# Fitting a minibinder to a bacterial nucleoid-associated protein

The site on this nucleoid-associated protein from Alphaproteobacteria posed a mixed chemical problem. Its N-terminal helix carried a stripe of nonpolar side chains bordered by lysines, and its C-terminal tail was rich in proline, leucine and phenylalanine. A binder had to cover both greasy surfaces while accommodating the charges beside them.

Target sequence: MSNFFNVLKQAQDLKGKVSELKYKLENTNFVGKDDEGQVEVIVSGKGILLDLNISPECLGDSSLLKKKIREAYNNAKVEADGFSKEEINKVTGGIPLPFDLKSFF

The starting design was an 83-residue minibinder. Its second helix lay against both the target's N-terminal helix and its tail, while its third helix met the N-terminal helix.

Starting binder sequence: DGRRRRRIIINRRRIRLRERKKKKKKDDDATVPIVVALIMFFLIEHEMKKNGIGPDDLGQLLLLVSMTADFLILEELRERRRA

Modelled complex:
């Protein structure tokens, strides 16, 4: 039973860290653009697509537009993944988990 | 080039609406205790394996994590009633 009290204290400290992680992942956004800045993608810290903005200059060529969208998304996703990885490491102390912590938020 | 930047900036209002949706979503409160319990289980299991402590104590670990999750869930429900 004394082990329970100590584990409970650690769990309460961890709860604060998990709450902060959840907030940061939900409230931090990342912008990615193609090389020419004609397409802009905005994703959350979880990598969810929030917005897509397309310059009219791209609308006449669907093959080019698809390429620029993919490029913009990949750039935003790289930033979001780097952020979430760093924030998760702050919670786990670098210990790997066998599940994707982002999927719960 | 300057025209494209101005168009991107004009979309700022739509981002603010999404920020209000995110604020409402953060009141979903049962998720954090469950995630804490899962993290605690695997962090403790990791330490047990590293120190050569085998699965004989897994039952006690599961009990401990369950009691911790129950306490955190009840604590979260109390905080919600006061808000």
């Amino acid at each position: 039973m004394s082990n329970f009290f100590n584990v409970l204290k650690q769990a309460q400290d961890l709860k604060g860290k998990v709450s902060e992680l959840k907030y940061k992942l939900e409230n931090t956004n990342f912008v990615g653009k193609d090389d020419e800045g004609q397409v802009e993608v905005i994703v959350s810290g979880k990598g969810i697509l929030l917005d897509l903005n397309i310059s009219p200059e791209c609308l006449g060529d669907s093959s080019l537009l698809k390429k620029k969208i993919r490029e913009a998304y990949n750039n935003a996703k790289v930033e979001a993944d780097g952020f979430s990885k760093e924030e998760i490491n702050k919670v786990t102390g670098g210990i790997p988990l066998p599940f994707d912590l982002k999927s719960f938020f | 080039d300057g025209r494209r930047r101005r168009r991107i900036i004009i979309n700022r209002r739509r981002i603010r609406l999404r920020e209000r949706k995110k604020k409402k979503k953060k009141d979903d409160d049962a998720t954090v205790p469950i995630v804490v319990a899962l993290i605690m289980f695997f962090l403790i299991e990791h330490e047990m394996k590293k120190n050569g402590i085998g699965p004989d104590d897994l039952g006690q670990l599961l009990l401990l994590v369950s009691m911790t999750a129950d306490f955190l869930i009840l604590e979260e429900l109390r905080e919600r009633r006061r808000a």

All structures and binding effects here were computed, and would need confirming by experiment. Every substitution was made in the binder, and each trial was compared with the current lead, the best design up to that point.

## 1. M40Y

M40Y was expected to lower affinity for the target. In the starting binder, M40 on helix 2 rested against target A11 and L14, whereas the variant could not be placed reliably. A rigid, hydroxyl-bearing ring probably fitted this nonpolar spot less well than flexible methionine, which was retained.

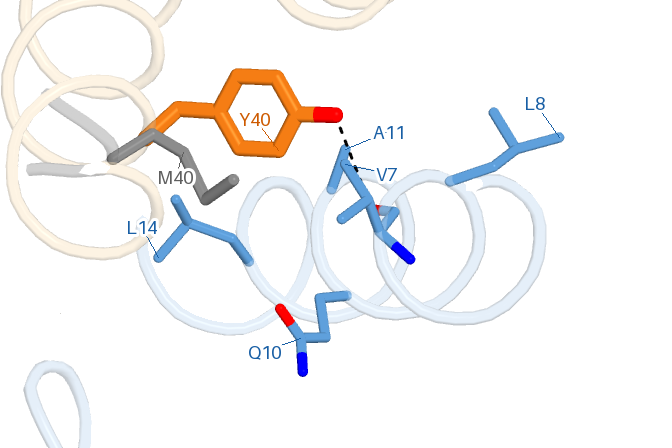
M40Y near target V7, L8, A11 and L14, with the old side chain gray, the new one orange and target residues blue. These views use one predicted model apiece and draw its polar contacts as dashes; only those that persist from model to model count as bonds in the text.

## 2. R4E/K22R/V36I

Under R4E/K22R/V36I, predicted binding was worse. Binder R4 and K22, on helix 1, had no lasting target contact, but V36 on helix 2 sat among target A11, L14, K15 and V18. No dependable complex emerged for the variant. Isoleucine may have overfilled that space, although its effect was not isolated. The set was dropped.

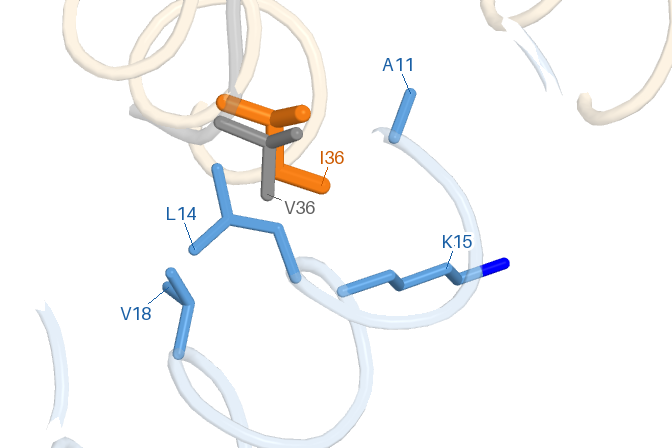
V36I among target A11, L14, K15 and V18.

## 3. R18N

With R18N installed, the design was predicted to be an equivalent binder. Neither arginine nor asparagine at this helix 1 position engaged the target consistently, so removing the charge had little apparent consequence. R18 stayed.

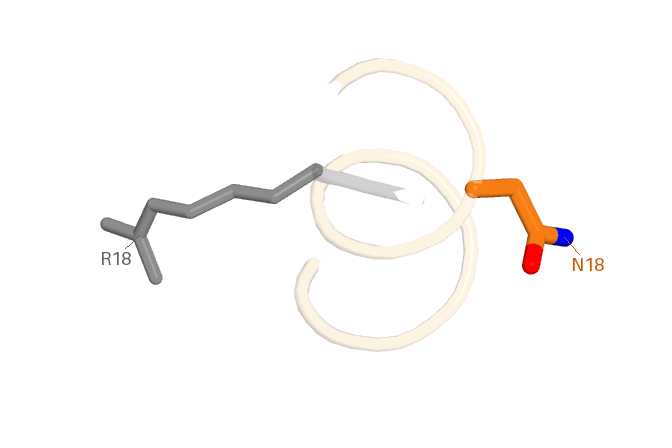
R18N, with the old binder overlaid on the new pose and no target residue near enough to draw.

## 4. F42V

F42V had essentially no effect on computed binding. Binder F42 on helix 2 had touched P98 and F99 in the target's tail loop. The binder shifted, and valine met target L97 and P98 instead. An aromatic ring therefore seemed dispensable here, but the substitution was not adopted.

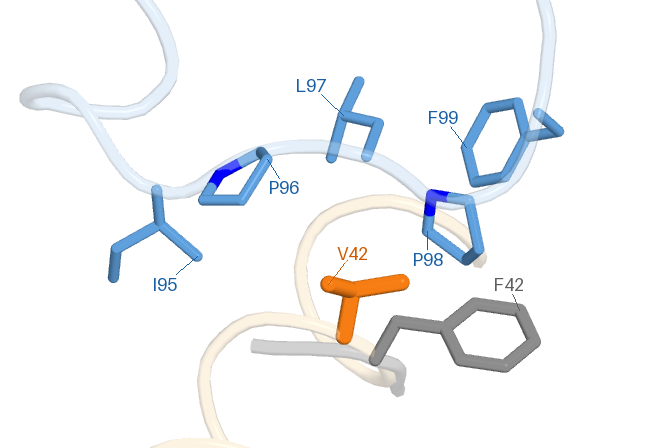
F42V beside the target loop from I95 to F99.

## 5. V32I/H46R/T68A

The modelled complex bearing V32I/H46R/T68A was likely tighter than the starting one, and this variant became the current lead. On helix 2, binder V32 had touched only target V18, while the longer isoleucine also reached S19 and K22. Binder R46 lay against target I95, as histidine had. On helix 3, T68 had grazed target F4, V7, L8 and A11, whereas alanine settled against L8.

The pose shifted too, bringing binder L72 onto target A11 and K15, moving binder F42 from target F99 to L97, and separating binder T31 and V35 from target F105. Closer nonpolar packing along the target helix was a plausible explanation, but no single substitution could be credited.

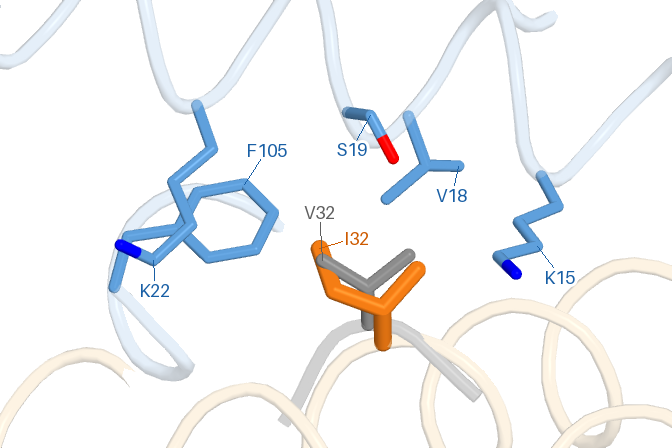
V32I with target K15, V18, S19, K22 and F105.

## 6. D28N/I32F/M67Q

D28N/I32F/M67Q was expected to lower affinity sharply. In the current lead, the binder's loop residue D28 formed a salt bridge with target K22, I32 lay against target V18, S19 and K22, and M67 on helix 3 covered target F4. The variant had no trustworthy placement and was discarded. Lost charge, a bulky ring and a polar amide facing phenylalanine could each have contributed.

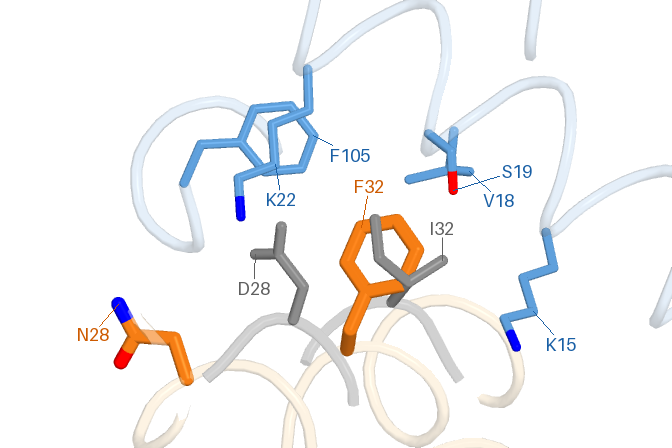
I32F and D28N near target V18, S19 and K22.

## 7. K24N/I39F/F71Y

Under K24N/I39F/F71Y, modelled binding was worse. Binder I39 on helix 2 had contacted target L14 and L101. Phenylalanine kept L14 but exchanged L101 for V91, T92 and L97. As the pose moved, binder V36 lost target V18, and binder F42 replaced L43 against target I95.

Binder N24 gave up lysine's glancing contact with target E26, and Y71 stayed on target L8. The larger residue at 39 may have displaced its neighbors, so reaching further did not necessarily mean fitting better. The current lead stood.

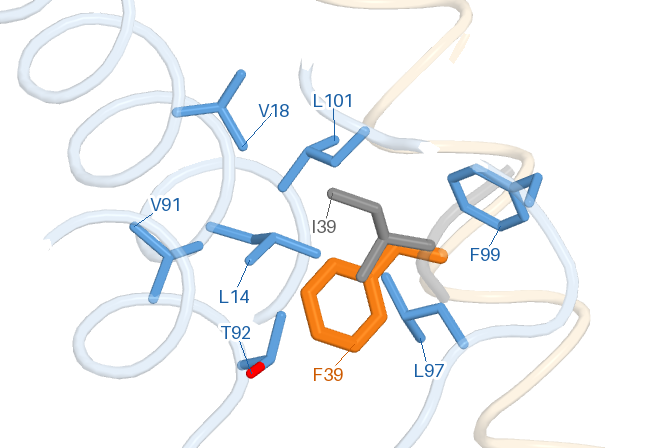
I39F among target L14, V91, T92, L97 and L101.

## 8. V35S/L64Y/E76K

With V35S/L64Y/E76K installed, the design was predicted to be a far inferior binder. Binder V35 had covered target V18 and F104, L64 had met target F4 and V7, and E76 had paired with target K15. The variant's binding geometry was uncertain. Serine offered less nonpolar surface, tyrosine added bulk, and lysine would be expected to repel target K15. None was kept.

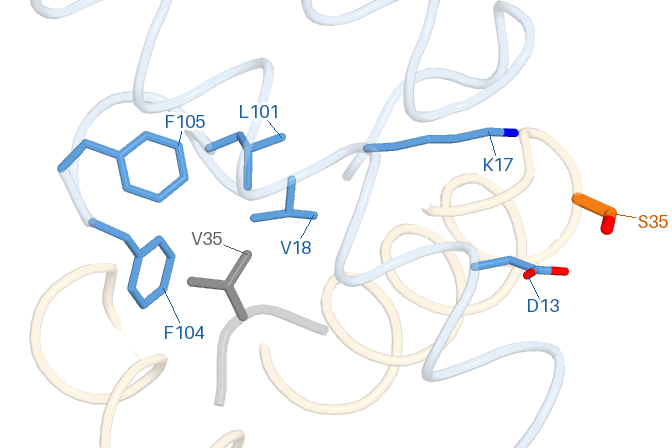
V35S, with the variant overlaid on the earlier pose, near target V18, L101, F104 and F105.

## 9. I34R

I34R was favorable for predicted binding and entered the current lead. Neither side chain at this helix 2 position made a persistent target contact, so the contacts did not explain the gain.

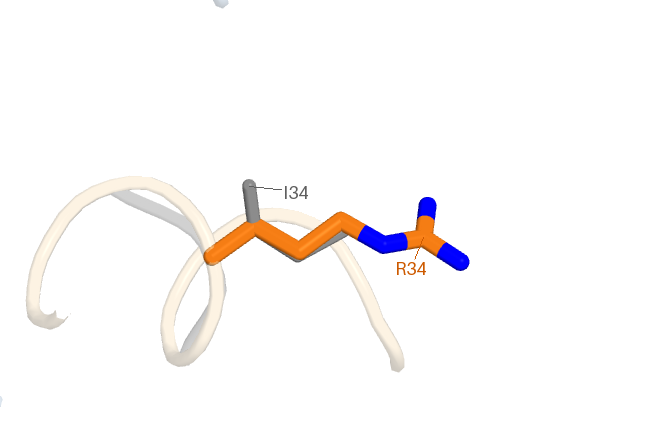
I34R, with no target residue close enough to show.

## 10. M40V/F42D/V65L/E76F

The computed complex bearing M40V/F42D/V65L/E76F was likely much looser than with the current lead. Binder M40 had touched target A11, F42 had covered target L97 and P98, V65 had brushed target V7, and E76 had formed a salt bridge with target K15. No convincing arrangement was found for the variant, which was dropped. Placing a carboxylate against a nonpolar loop and removing one beside a lysine were both plausible costs.

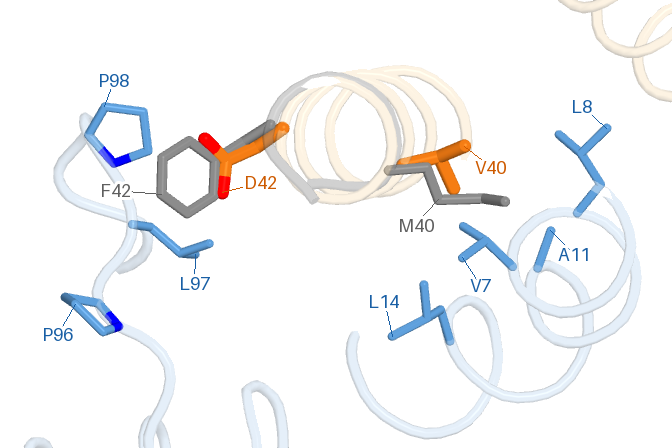
F42D and M40V with target A11, L14, L97 and P98.

## 11. V35K/V36I/E75H

V35K/V36I/E75H was expected to reduce affinity greatly. The two binder valines had together covered target A11, L14, K15, V18 and F104, while E75 on helix 3 only skimmed target Q12. The variant could not be positioned with confidence and was rejected. Lysine may have brought charge into a greasy patch, and V36I again accompanied a loss without being tested alone.

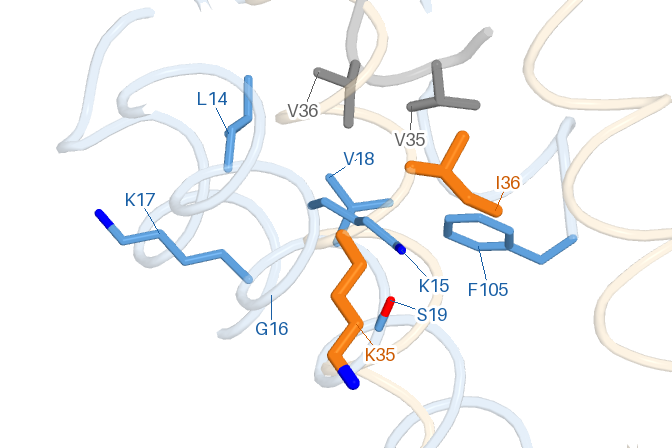
V36I and V35K, with the variant superimposed on the earlier pose, near target L14, K15, V18 and F105.

## 12. L64Q

Under L64Q, predicted binding was essentially unaffected. Glutamine on helix 3 lay against target N3, F4 and V7, just as leucine had. This end of the target helix apparently tolerated a polar group, perhaps because water could still reach it. The current lead kept L64.

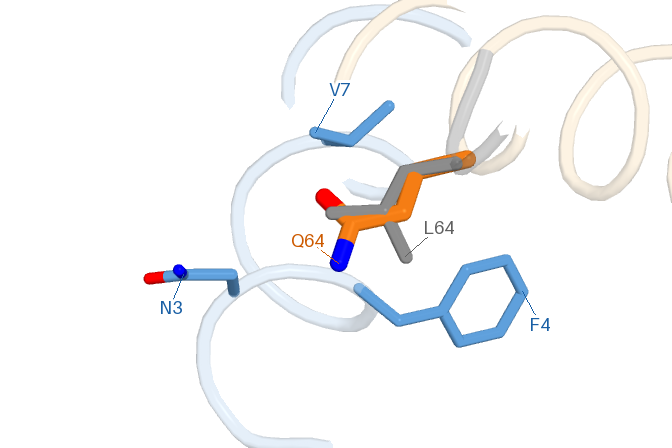
L64Q beside target N3, F4 and V7.

## 13. V36A/L38F/F42W/L64F

With V36A/L38F/F42W/L64F installed, the design was modelled as a much poorer binder. Binder A36 retained target L14 and K15 but lost A11 and V18. Binder F38 added target F99 to F104, W42 added a hydrogen bond to the backbone of target P96, and F64 kept leucine's partners. Elsewhere, contacts were both gained and lost.

The larger aromatics may have failed to compensate for a gap at position 36, or may themselves have crowded the interface. The set was not retained.

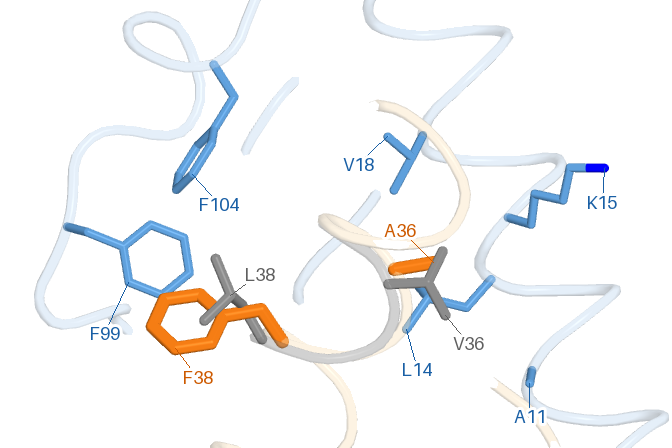
V36A and L38F with target A11, L14, K15, V18, F99 and F104.

## 14. I32T/F42A/E76A

I32T/F42A/E76A was strongly unfavorable for computed binding. Binder T32 touched target K15 and V18, where isoleucine had touched V18 and K22. Binder A42 kept target P98 but lost L97, and A76 abolished the salt bridge to target K15. Binder V35 gained target L101 and F105. The missing ion pair and the more polar residue at 32 were reasonable suspects, though neither was isolated. The current lead was unchanged.

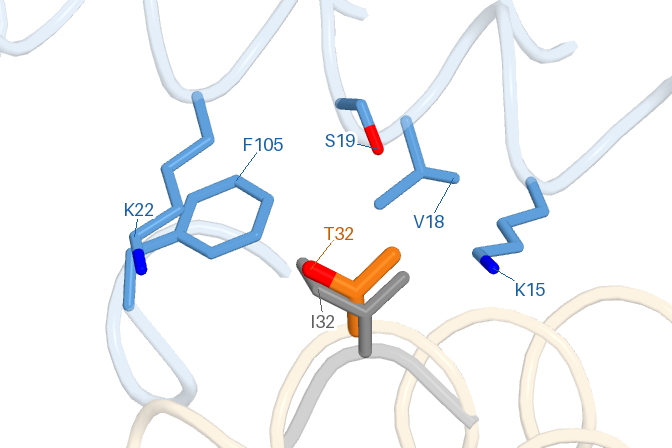
I32T near target K15, V18, S19 and K22.

## 15. L38M

The predicted complex bearing L38M was likely about as tight as with the current lead. Leucine on binder helix 2 had touched target F104, and methionine reached F99 as well. Its flexible chain appeared to suit these aromatic rings without a clear benefit, so L38 remained.

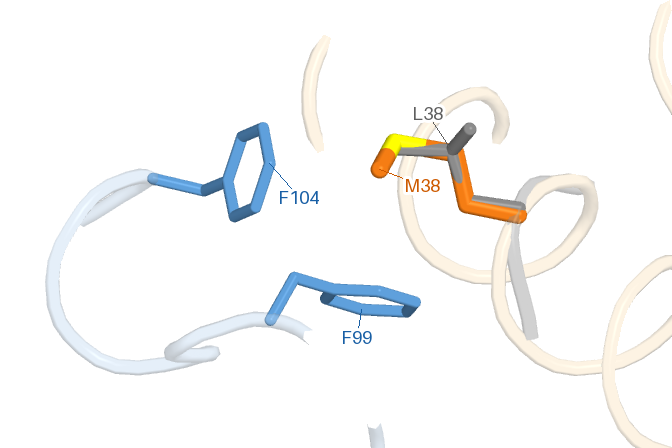
L38M beside target F99 and F104.

## 16. K24E/L64Q/L77I

K24E/L64Q/L77I was expected to raise affinity, and all three substitutions were carried forward. Binder Q64 preserved the packing against target N3, F4 and V7, and its amide formed a hydrogen bond with N3. Binder positions 24 and 77 had no stable target contact before or after. Binder I39 gained target F99, while binder T31 lost target F104.

Because L64Q alone had been neutral, the hydrogen bond was not a sufficient explanation. The other substitutions may have acted indirectly.

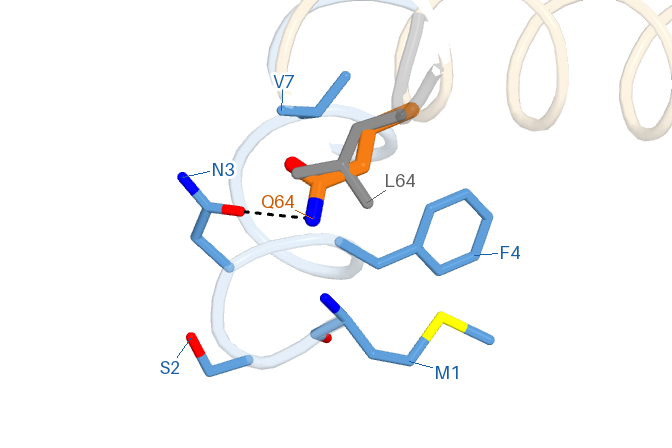
L64Q with target M1, S2, N3, F4 and V7.

## 17. L38M/F42A/G54S/F71Y

Under L38M/F42A/G54S/F71Y, predicted binding was better, and the set was adopted. Binder M38 held target F99 and F104, as leucine did by this stage. Binder A42 kept target P98 and released L97, Y71 stayed on target L8, and loop position 54 remained without a steady partner.

The pose shifted, with binder E75 forming a salt bridge to target K15 and binder I39 leaving target F99. A smaller residue at 42 may have let the helices resettle, but the gain belonged to the combination.

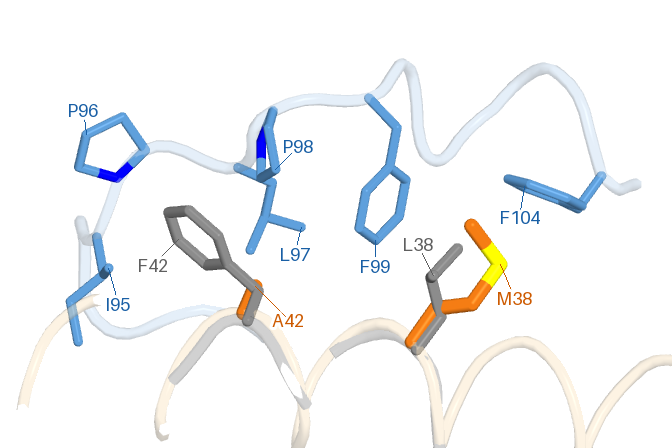
F42A and L38M with target L97, P98, F99 and F104.

## The final design and what the target favored

The design from trial 17 was the best overall. It had a confidently modelled interface and was predicted to bind far better than the start. It carried K24E/V32I/I34R/L38M/F42A/H46R/G54S/L64Q/T68A/F71Y/L77I.

Final binder sequence: DGRRRRRIIINRRRIRLRERKKKEKKDDDATIPRVVAMIMFALIEREMKKNGISPDDLGQLLLQVSMAADYLILEEIRERRRA

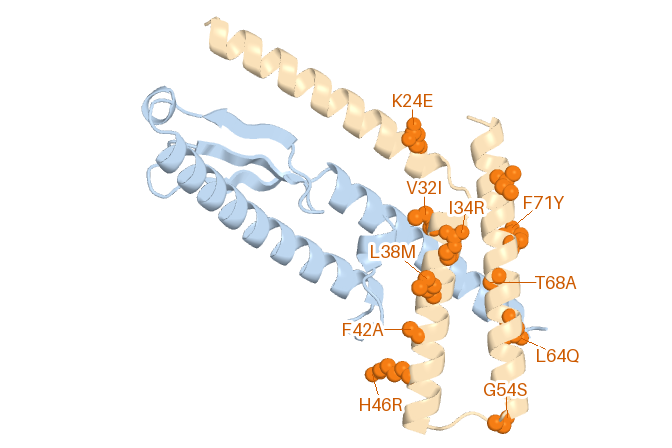
The final complex, with the target pale blue, the binder pale orange and side chains that differ from the start as orange spheres.

The predictions favored medium-sized nonpolar side chains on binder helix 2, where I32, V35, V36, I39 and M40 covered the target stripe of A11, L14 and V18. On helix 3, binder M67, A68, Y71 and L72 extended that cover over target F4, L8 and A11. Acidic residues suited the bordering lysine, with binder E75 and E76 both pairing with target K15. Every variant that replaced E76 fared far worse, though always alongside other changes.

The edges allowed more variety. Against the target's tail, binder position 38 accepted leucine or methionine, and position 42 accepted phenylalanine, valine or, in one combination, alanine, while L43 and R46 covered target I95. Binder position 64 accepted leucine or glutamine.

The predictions argued against tyrosine at binder position 40. Less directly, since these substitutions came in groups, they also disfavored aromatic rings at 32, 39 or 64, polar or charged residues at 35, aspartate at 42, loss of the acid at 76, and either enlarging or shrinking V36.